# Redesigning the Interface of a Minibinder against a Copper-Transporting ATPase

The target was a copper-transporting ATPase from Actinomycetes, possibly a single domain of it. The binder was a 93-residue minibinder.

Target sequence: MSIETYTVTGMTCDHCSSSVSAEVRAVAGVTAVDVDLATGTVTVTSDQPVSTDKIREAVEETGYTLAS

Starting binder sequence: SESELVREIERLLRRLIEMLEALGHPKVEEAAGEWRRWLREGRYEELAKSALELLPEIYMAGEISEEDFAEIFALLQEIVKKVMRLKRMRRNN

Structure prediction before any mutation:
Amino acid sequence: MSIETYTVTGMTCDHCSSSVSAEVRAVAGVTAVDVDLATGTVTVTSDQPVSTDKIREAVEETGYTLAS
Amino acid sequence: SESELVREIERLLRRLIEMLEALGHPKVEEAAGEWRRWLREGRYEELAKSALELLPEIYMAGEISEEDFAEIFALLQEIVKKVMRLKRMRRNN
């Protein structure tokens, strides 16, 4: 089990964060996604470590940007 | 094909601008000229991201209805996916 935290810029409402959560949740190996809208923090739980590039690609599909 | 994707993106962006302008919101009126310029110039990502920033802003200020926001946001998300697909196609050519 792996837990990684990322910062995503530009999410301003629940619909925005839901879009990010849905795309990240669809990445292979991801089992849970939690979004803290106030801080822009996306917490990803997975069976095995998932590459940051895969997470970035998922976030960018929504039009938002992975800062870290 | 890339040509088909571009035509679809442009069609959807024109519809997006029309739906946004129908709101009658002064911030949309201020942005629409630049959005149309970006559309003419093929700068679809800049247009989509500008709308993605503005639409939630006016919604969170209580200046559009939930129904109008949901409809326009769904179209915008479809556009963003297609724009990102086009970007990947162009990187891989």

The site centred on the target's C13 and C16, the cysteine pair that typically holds copper in such domains. Around them lay T12, D14, H15 and S19, a loop carrying G63 and Y64, and an acidic stretch of E57, E60 and E61, with E23 nearby. The starting binder covered this surface with two helices. From helix 3, L52 met G63 and Y64, P56 met C16, Y59 met H15 and M60 met C13. From helix 4, E66 hydrogen-bonded to H15, F69 and F73 packed against H15, F73 also reached C16, Q77 hydrogen-bonded to S19, V80 touched T62, and K81 and R88 formed salt bridges with E23 and E61.

All structures and binding effects described here are computed estimates, and only experiments could confirm them. Each mutant was compared with the parent, the best design up to that point.

## 1. Q77→N

The swap shortened a polar side chain in the binder's helix 4. This mutant was predicted to bind much more weakly, and the parent was kept. In the parent, Q77 hydrogen-bonded to the target's S19; the mutant had no dependable modelled pose, so its new contacts cannot be described. Asparagine has the same amide on a shorter chain, so lost reach may have been the problem.

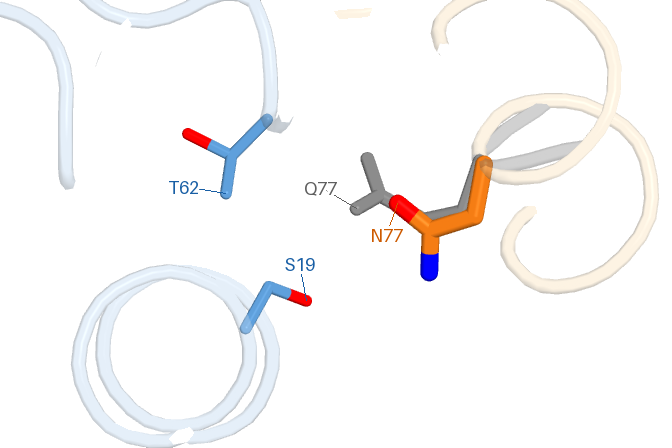
Close-up of Q77→N laid onto the parent's pose, with the old side chain in gray, the new one in orange and the target's S19 and T62 in blue. Each close-up shows one of several predicted models, with close polar atoms joined by dashes; the text follows the consensus of the predictions, so the two can differ.

## 2. K81→V

Here a charged residue of helix 4 became a nonpolar one. The swap was predicted to be strongly deleterious, so the parent stayed in place. K81 had formed a salt bridge with the target's E23, and no reliable pose was obtained for V81. Valine carries no charge to pair with a glutamate, which probably accounts for much of the loss.

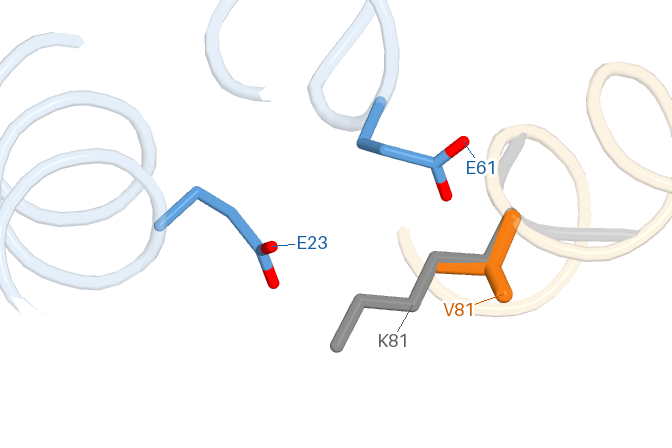
Close-up of K81→V laid onto the parent's pose, with the target's E23 and E61.

## 3. V80→M

This swap lengthened a nonpolar side chain in helix 4. Predicted binding was stronger, and the mutant became the new parent. V80 had packed against the target's T62; M80 touched both T62 and G63, while the binder's Q77 gained a hydrogen bond to the backbone of T62. The longer side chain probably covered more of the loop.

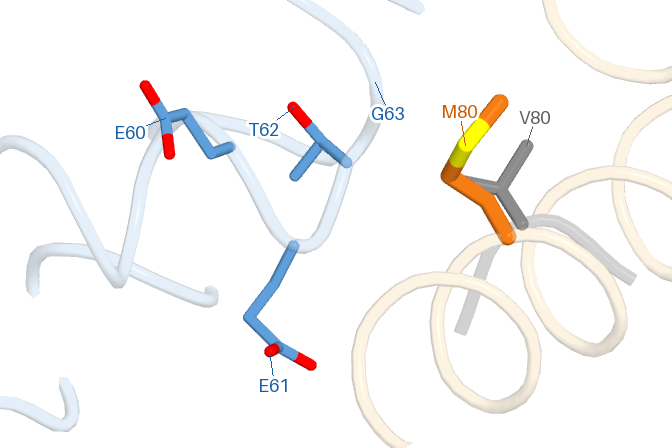
Close-up of V80→M, with the target's E60, E61, T62 and G63.

## 4. F69→M

An aromatic residue of helix 4 was exchanged for a flexible, nonpolar one. The mutant was predicted to bind far more weakly and was not carried forward. F69 had packed against the target's C13 and H15, whereas M69 came without a trustworthy pose. Loss of the aromatic face beside H15 is a possible reason, though the missing pose leaves it open.

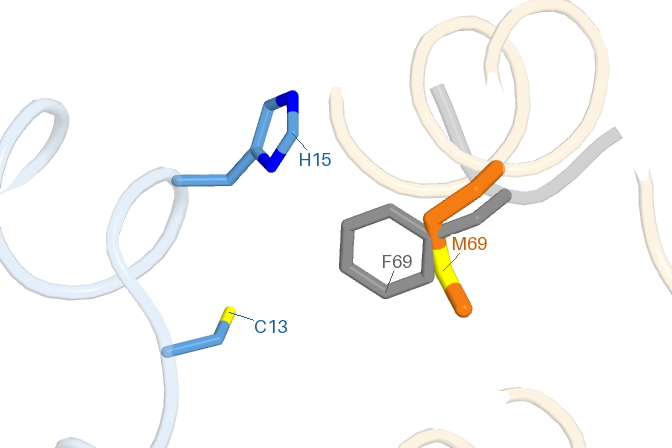
Close-up of F69→M laid onto the parent's pose, with the target's C13 and H15.

## 5. R37→E

This swap reversed a charge in the binder's helix 2. It was predicted to be neutral, and the parent was retained. Neither R37 nor E37 had a steady contact with the target, which probably explains why even a full charge reversal had so little effect.

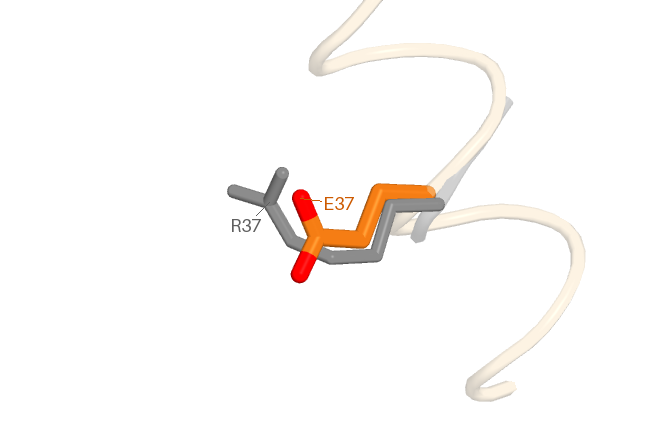
Close-up of R37→E, where no target residue is close enough to be drawn.

## 6. R14→S

In helix 1, a long charged side chain was replaced by a small polar one. The swap was predicted to be harmless, without improving on the parent, which remained. R14 made no steady contact with the target, nor did S14, so the position probably lay outside the working interface.

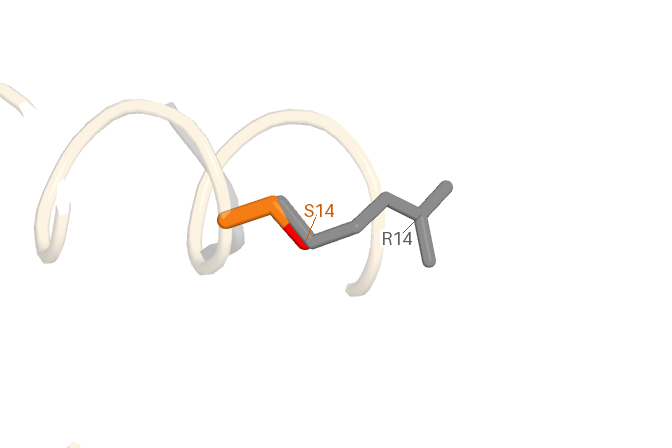
Close-up of R14→S, where no target residue is close enough to be drawn.

## 7. A74→D

A small nonpolar residue in helix 4 became an acidic one. Predicted binding was essentially unchanged, and the parent was kept. Position 74 had no steady target contact before or after the swap. The binder's Q77 did lose its hydrogen bond to the target's S19, but that loss brought no clear predicted penalty.

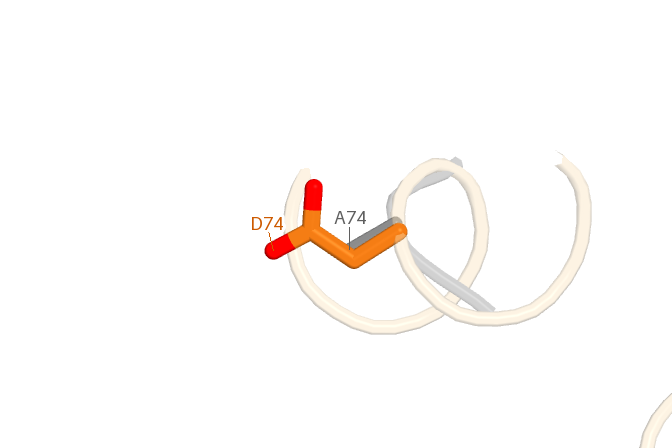
Close-up of A74→D, where no target residue is close enough to be drawn.

## 8. L52→Q with P56→V

Two swaps were made together in helix 3. The double mutant was predicted to bind more tightly and became the parent. L52 had packed against the target's G63 and Y64; Q52 instead hydrogen-bonded to Y64 and to the backbone of T62. At the second position, P56 had touched C16, while V56 reached both C13 and C16. The binder's Y59 also gained contact with C13, although F73 lost its contact with C16. Polar groups on the loop may have suited glutamine, but the two contributions cannot be separated.

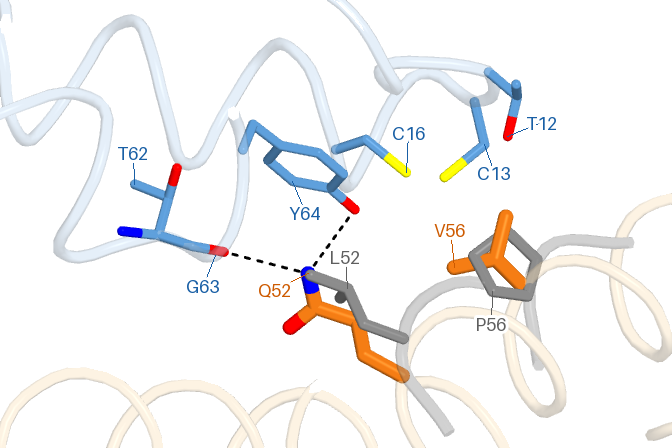
Close-up of L52→Q and P56→V, with the target's T12, C13, C16, T62, G63 and Y64.

## 9. F69→M

The swap from the fourth mutant was repeated in the newer parent. This time it was predicted to be beneficial, and the mutant was carried forward. Both F69 and M69 packed against the target's H15. Elsewhere, the binder's Y59 gained a hydrogen bond to D14, and Q77 packed against S19. The changed surroundings, which now included Q52 and V56, may have made methionine acceptable, but the contacts do not establish why the outcome reversed.

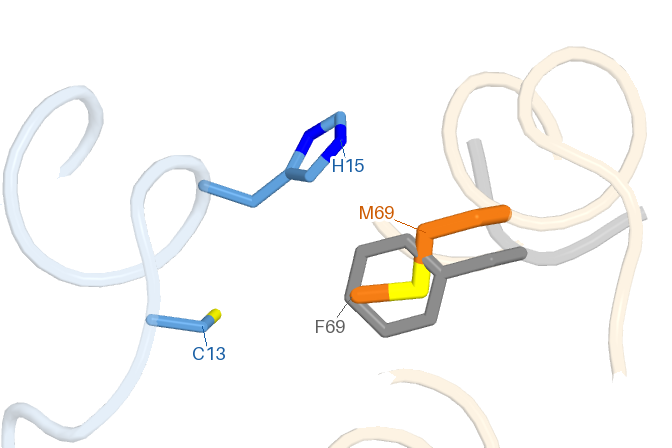
Close-up of F69→M, with the target's C13 and H15.

## 10. K49→A with Q52→E

Both swaps lay in helix 3: one removed a long charged side chain, and the other turned an amide into an acid. Together they were predicted to be severely harmful, and the parent stood. K49 had packed against the target's G63, while Q52 had packed against Y64 and hydrogen-bonded to Y64 and the backbone of T62. The mutant had no dependable pose. Added negative charge near the target's acidic stretch may have hurt, but the pair does not show which swap mattered.

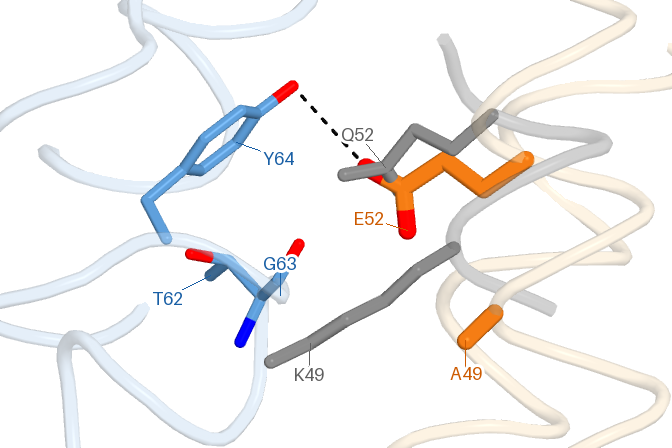
Close-up of K49→A and Q52→E, with the target's T62, G63 and Y64.

## 11. A70→S with L75→F

Two helix 4 residues at the margin of the interface were changed. The pair was predicted to be helpful, and the mutant became the parent. Position 70 only grazed the target's H15 before and after, and position 75 had no steady target contact in either form. The binder's M60 gained contact with T12, while K81 lost its packing against E61. These small changes do not clearly explain the gain, nor can it be assigned to either swap.

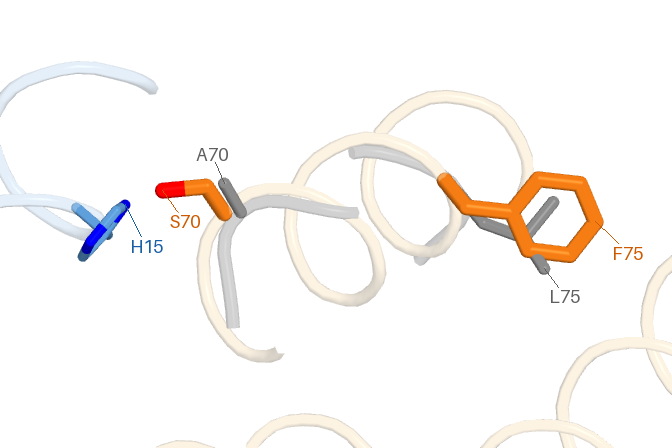
Close-up of A70→S and L75→F, with the target's H15.

## 12. V56→K

This swap put a long, positively charged side chain beside the target's cysteines. Predicted binding was much weaker, and the parent was retained. V56 had packed against C13 and C16. K56 kept both contacts and added hydrogen bonds to T12 and the backbone of G10, but Q52 lost its bond to Y64, M60 its contact with T12, and Q77 its packing on T62. Burying a charge there may have cost more than the new bonds returned.

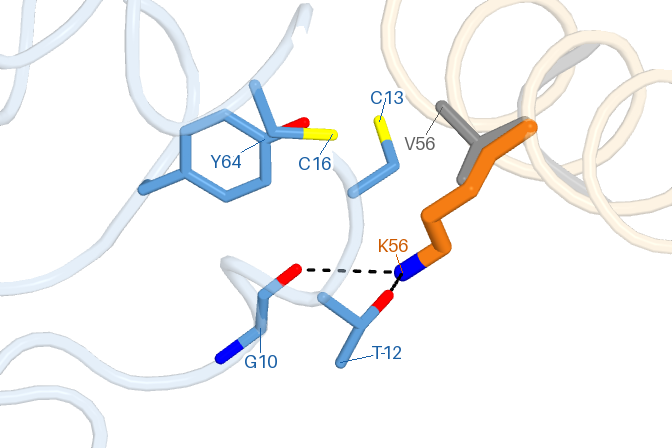
Close-up of V56→K, with the target's G10, T12, C13, C16 and Y64.

## 13. M80→Y

Here a flexible side chain in helix 4 gave way to a bulky aromatic one. The mutant was predicted to bind far more weakly, so the parent remained. Y80 still packed against the target's T62 and G63, as M80 had. The binder's K49, however, lost its contact with G63, and Q52 its packing on Y64. The rigid ring may have fitted poorly among these neighbours.

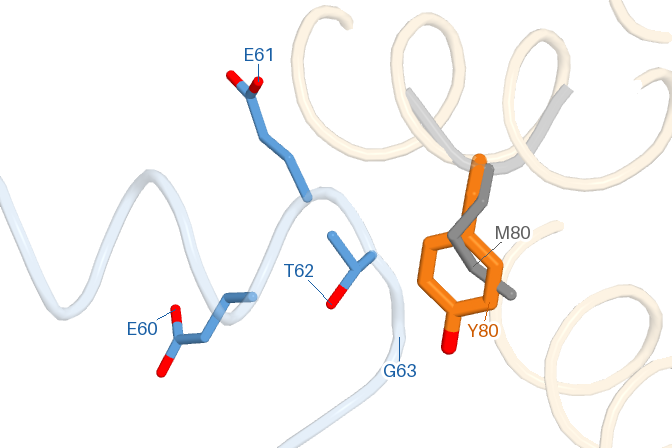
Close-up of M80→Y, with the target's E60, E61, T62 and G63.

## 14. Y59→H with K81→E

One swap replaced a tyrosine in helix 3; the other reversed a charge in helix 4. The combination was expected to hurt binding badly, and it was not carried forward. Y59 had packed against the target's C13 and H15 and hydrogen-bonded to D14, while K81 had paired with E23. No reliable pose emerged. E81 would probably repel E23, though the share of each swap is unknown.

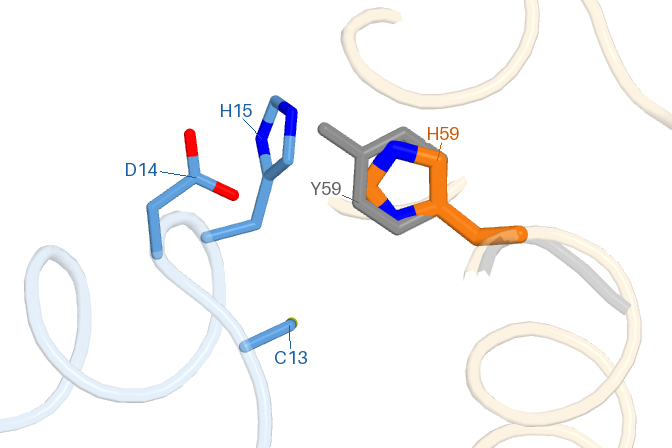
Close-up of Y59→H laid onto the parent's pose, with the target's C13, D14 and H15.

## 15. K49→R

This swap in helix 3 kept the positive charge. It was predicted to be neutral, leaving the parent unchanged. K49 had packed against the target's G63, whereas R49 hydrogen-bonded to that residue's backbone. The two contacts may have been roughly equivalent in value.

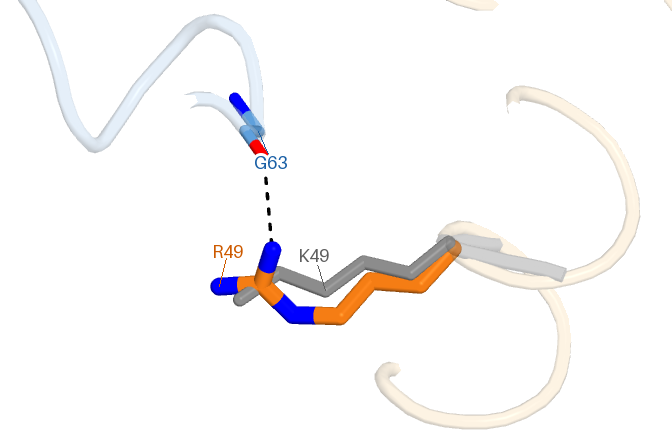
Close-up of K49→R, with the target's G63.

## 16. V56→M

A compact nonpolar side chain in helix 3 was replaced by a longer one. Predicted binding was far weaker, and the parent was kept. M56 held the target's C13 and C16, as V56 had, and also touched Y64; the binder's S70 gained a hydrogen bond to H15. Only M60's contact with T12 disappeared. Methionine's extra length may have crowded the site, but the contacts alone do not account for so large a loss.

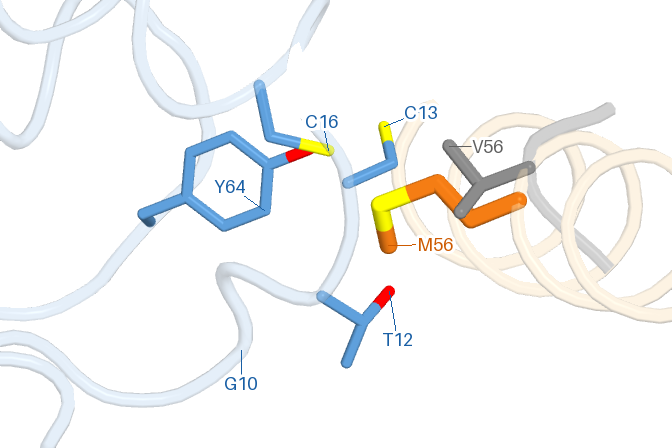
Close-up of V56→M, with the target's G10, T12, C13, C16 and Y64.

## 17. Q52→E

This mutant tested the acid at position 52 on its own. The swap was predicted to be highly deleterious, and the parent stayed. E52 kept a hydrogen bond to the target's Y64 but lost Q52's packing there and its bond to the backbone of T62. V56 also lost contact with C16, and M60 with T12. The negative charge probably sat badly near the target's own glutamates.

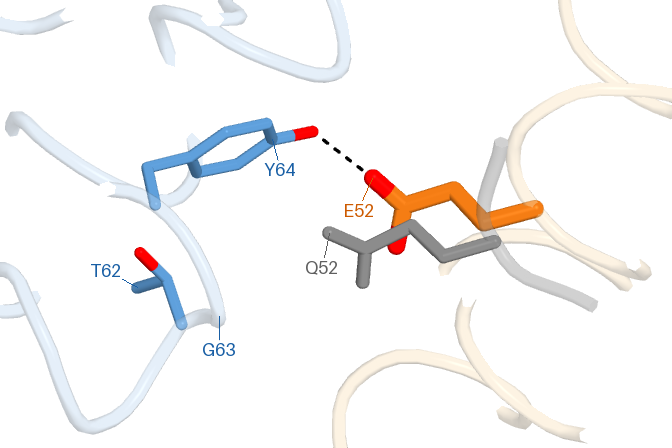
Close-up of Q52→E, with the target's T62, G63 and Y64.

## 18. F73→S with K81→P

Two helix 4 residues were changed, an aromatic one to a small polar one and a lysine to proline. Together the swaps were predicted to be very harmful, and the parent was retained. F73 had packed against the target's H15 and C16, and K81 had formed its salt bridge with E23. The mutant lacked a dependable pose. Proline commonly disrupts helices, so it may have contributed, but the effects cannot be divided.

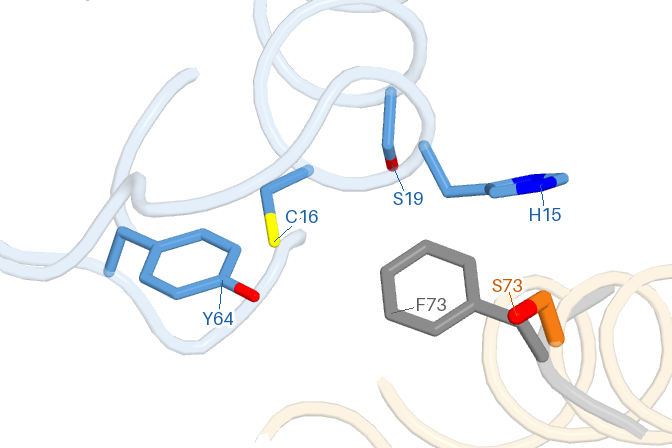
Close-up of F73→S laid onto the parent's pose, with the target's H15, C16, S19 and Y64.

## 19. Y59→E with R88→K

The last mutant placed an acid in helix 3 and exchanged one positive residue for another in helix 4. It was predicted to bind much more weakly, and the parent was kept. Y59 had packed against the target's C13 and H15 and bonded to D14; E59 merely grazed the first two. R88 had formed salt bridges with E57 and E61, while K88 made only slight contact with E57. M60's contact with C13 and Q77's with T62 also vanished. An acid near D14 was probably unfavourable, though the swaps were not separated.

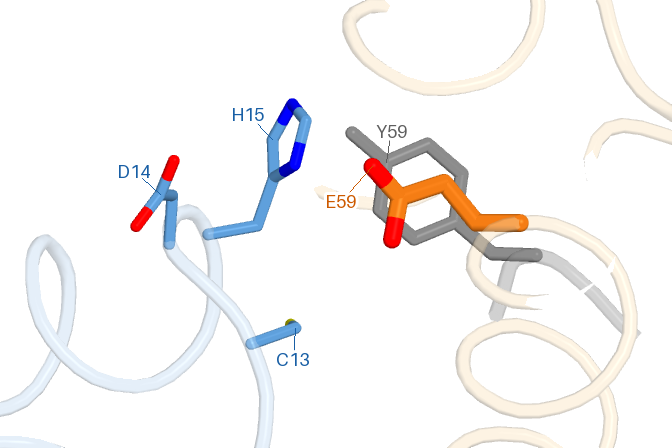
Close-up of Y59→E, with the target's C13, D14 and H15.

## The final design

The best design was the mutant from section 11, carrying L52→Q, P56→V, F69→M, A70→S, L75→F and V80→M. It was predicted to bind far more tightly than the starting binder.

Final binder sequence: SESELVREIERLLRRLIEMLEALGHPKVEEAAGEWRRWLREGRYEELAKSAQELLVEIYMAGEISEEDMSEIFAFLQEIMKKVMRLKRMRRNN

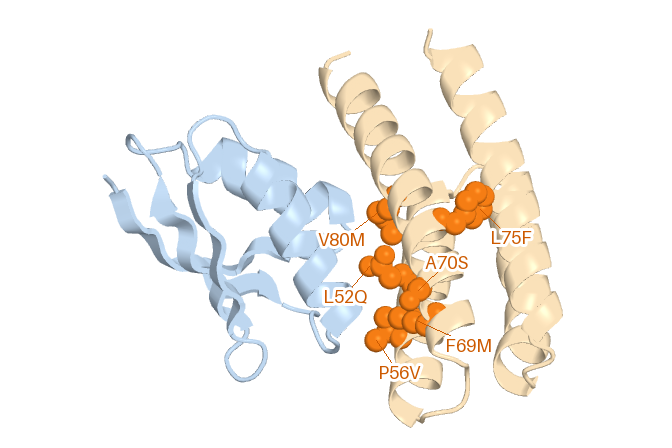
The whole final complex, with the target in pale blue, the binder in pale orange and the side chains that differ from the start as orange spheres.

## What this target wants from a binder

The predictions favoured a compact nonpolar residue facing C13 and C16: valine at position 56 outperformed both lysine and methionine. Beside the T62–Y64 loop, they favoured neutral, polar glutamine at 52 and flexible methionine at 80. Glutamate at 52 and tyrosine at 80 were each predicted to hurt. Position 49 accepted lysine or arginine; alanine was tried only alongside a harmful swap.

Near H15, the predictions supported keeping Y59 and F73, although their replacements were never tested alone. Position 69 depended on context, with methionine favoured only in the later parent. Q77 appeared to need its full length to serve S19 and T62.

Against the target's glutamates, positive charge was favoured. Losing it at K81 was predicted to be costly even as a single swap, while the evidence for R88 came only from a double mutant. New acids at the interface were best avoided, whereas changes at 14, 37 and 74, away from steady contact, were predicted to matter little. Contacts alone were an incomplete guide: K56, M56 and Y80 all kept theirs, yet were predicted to bind much more weakly.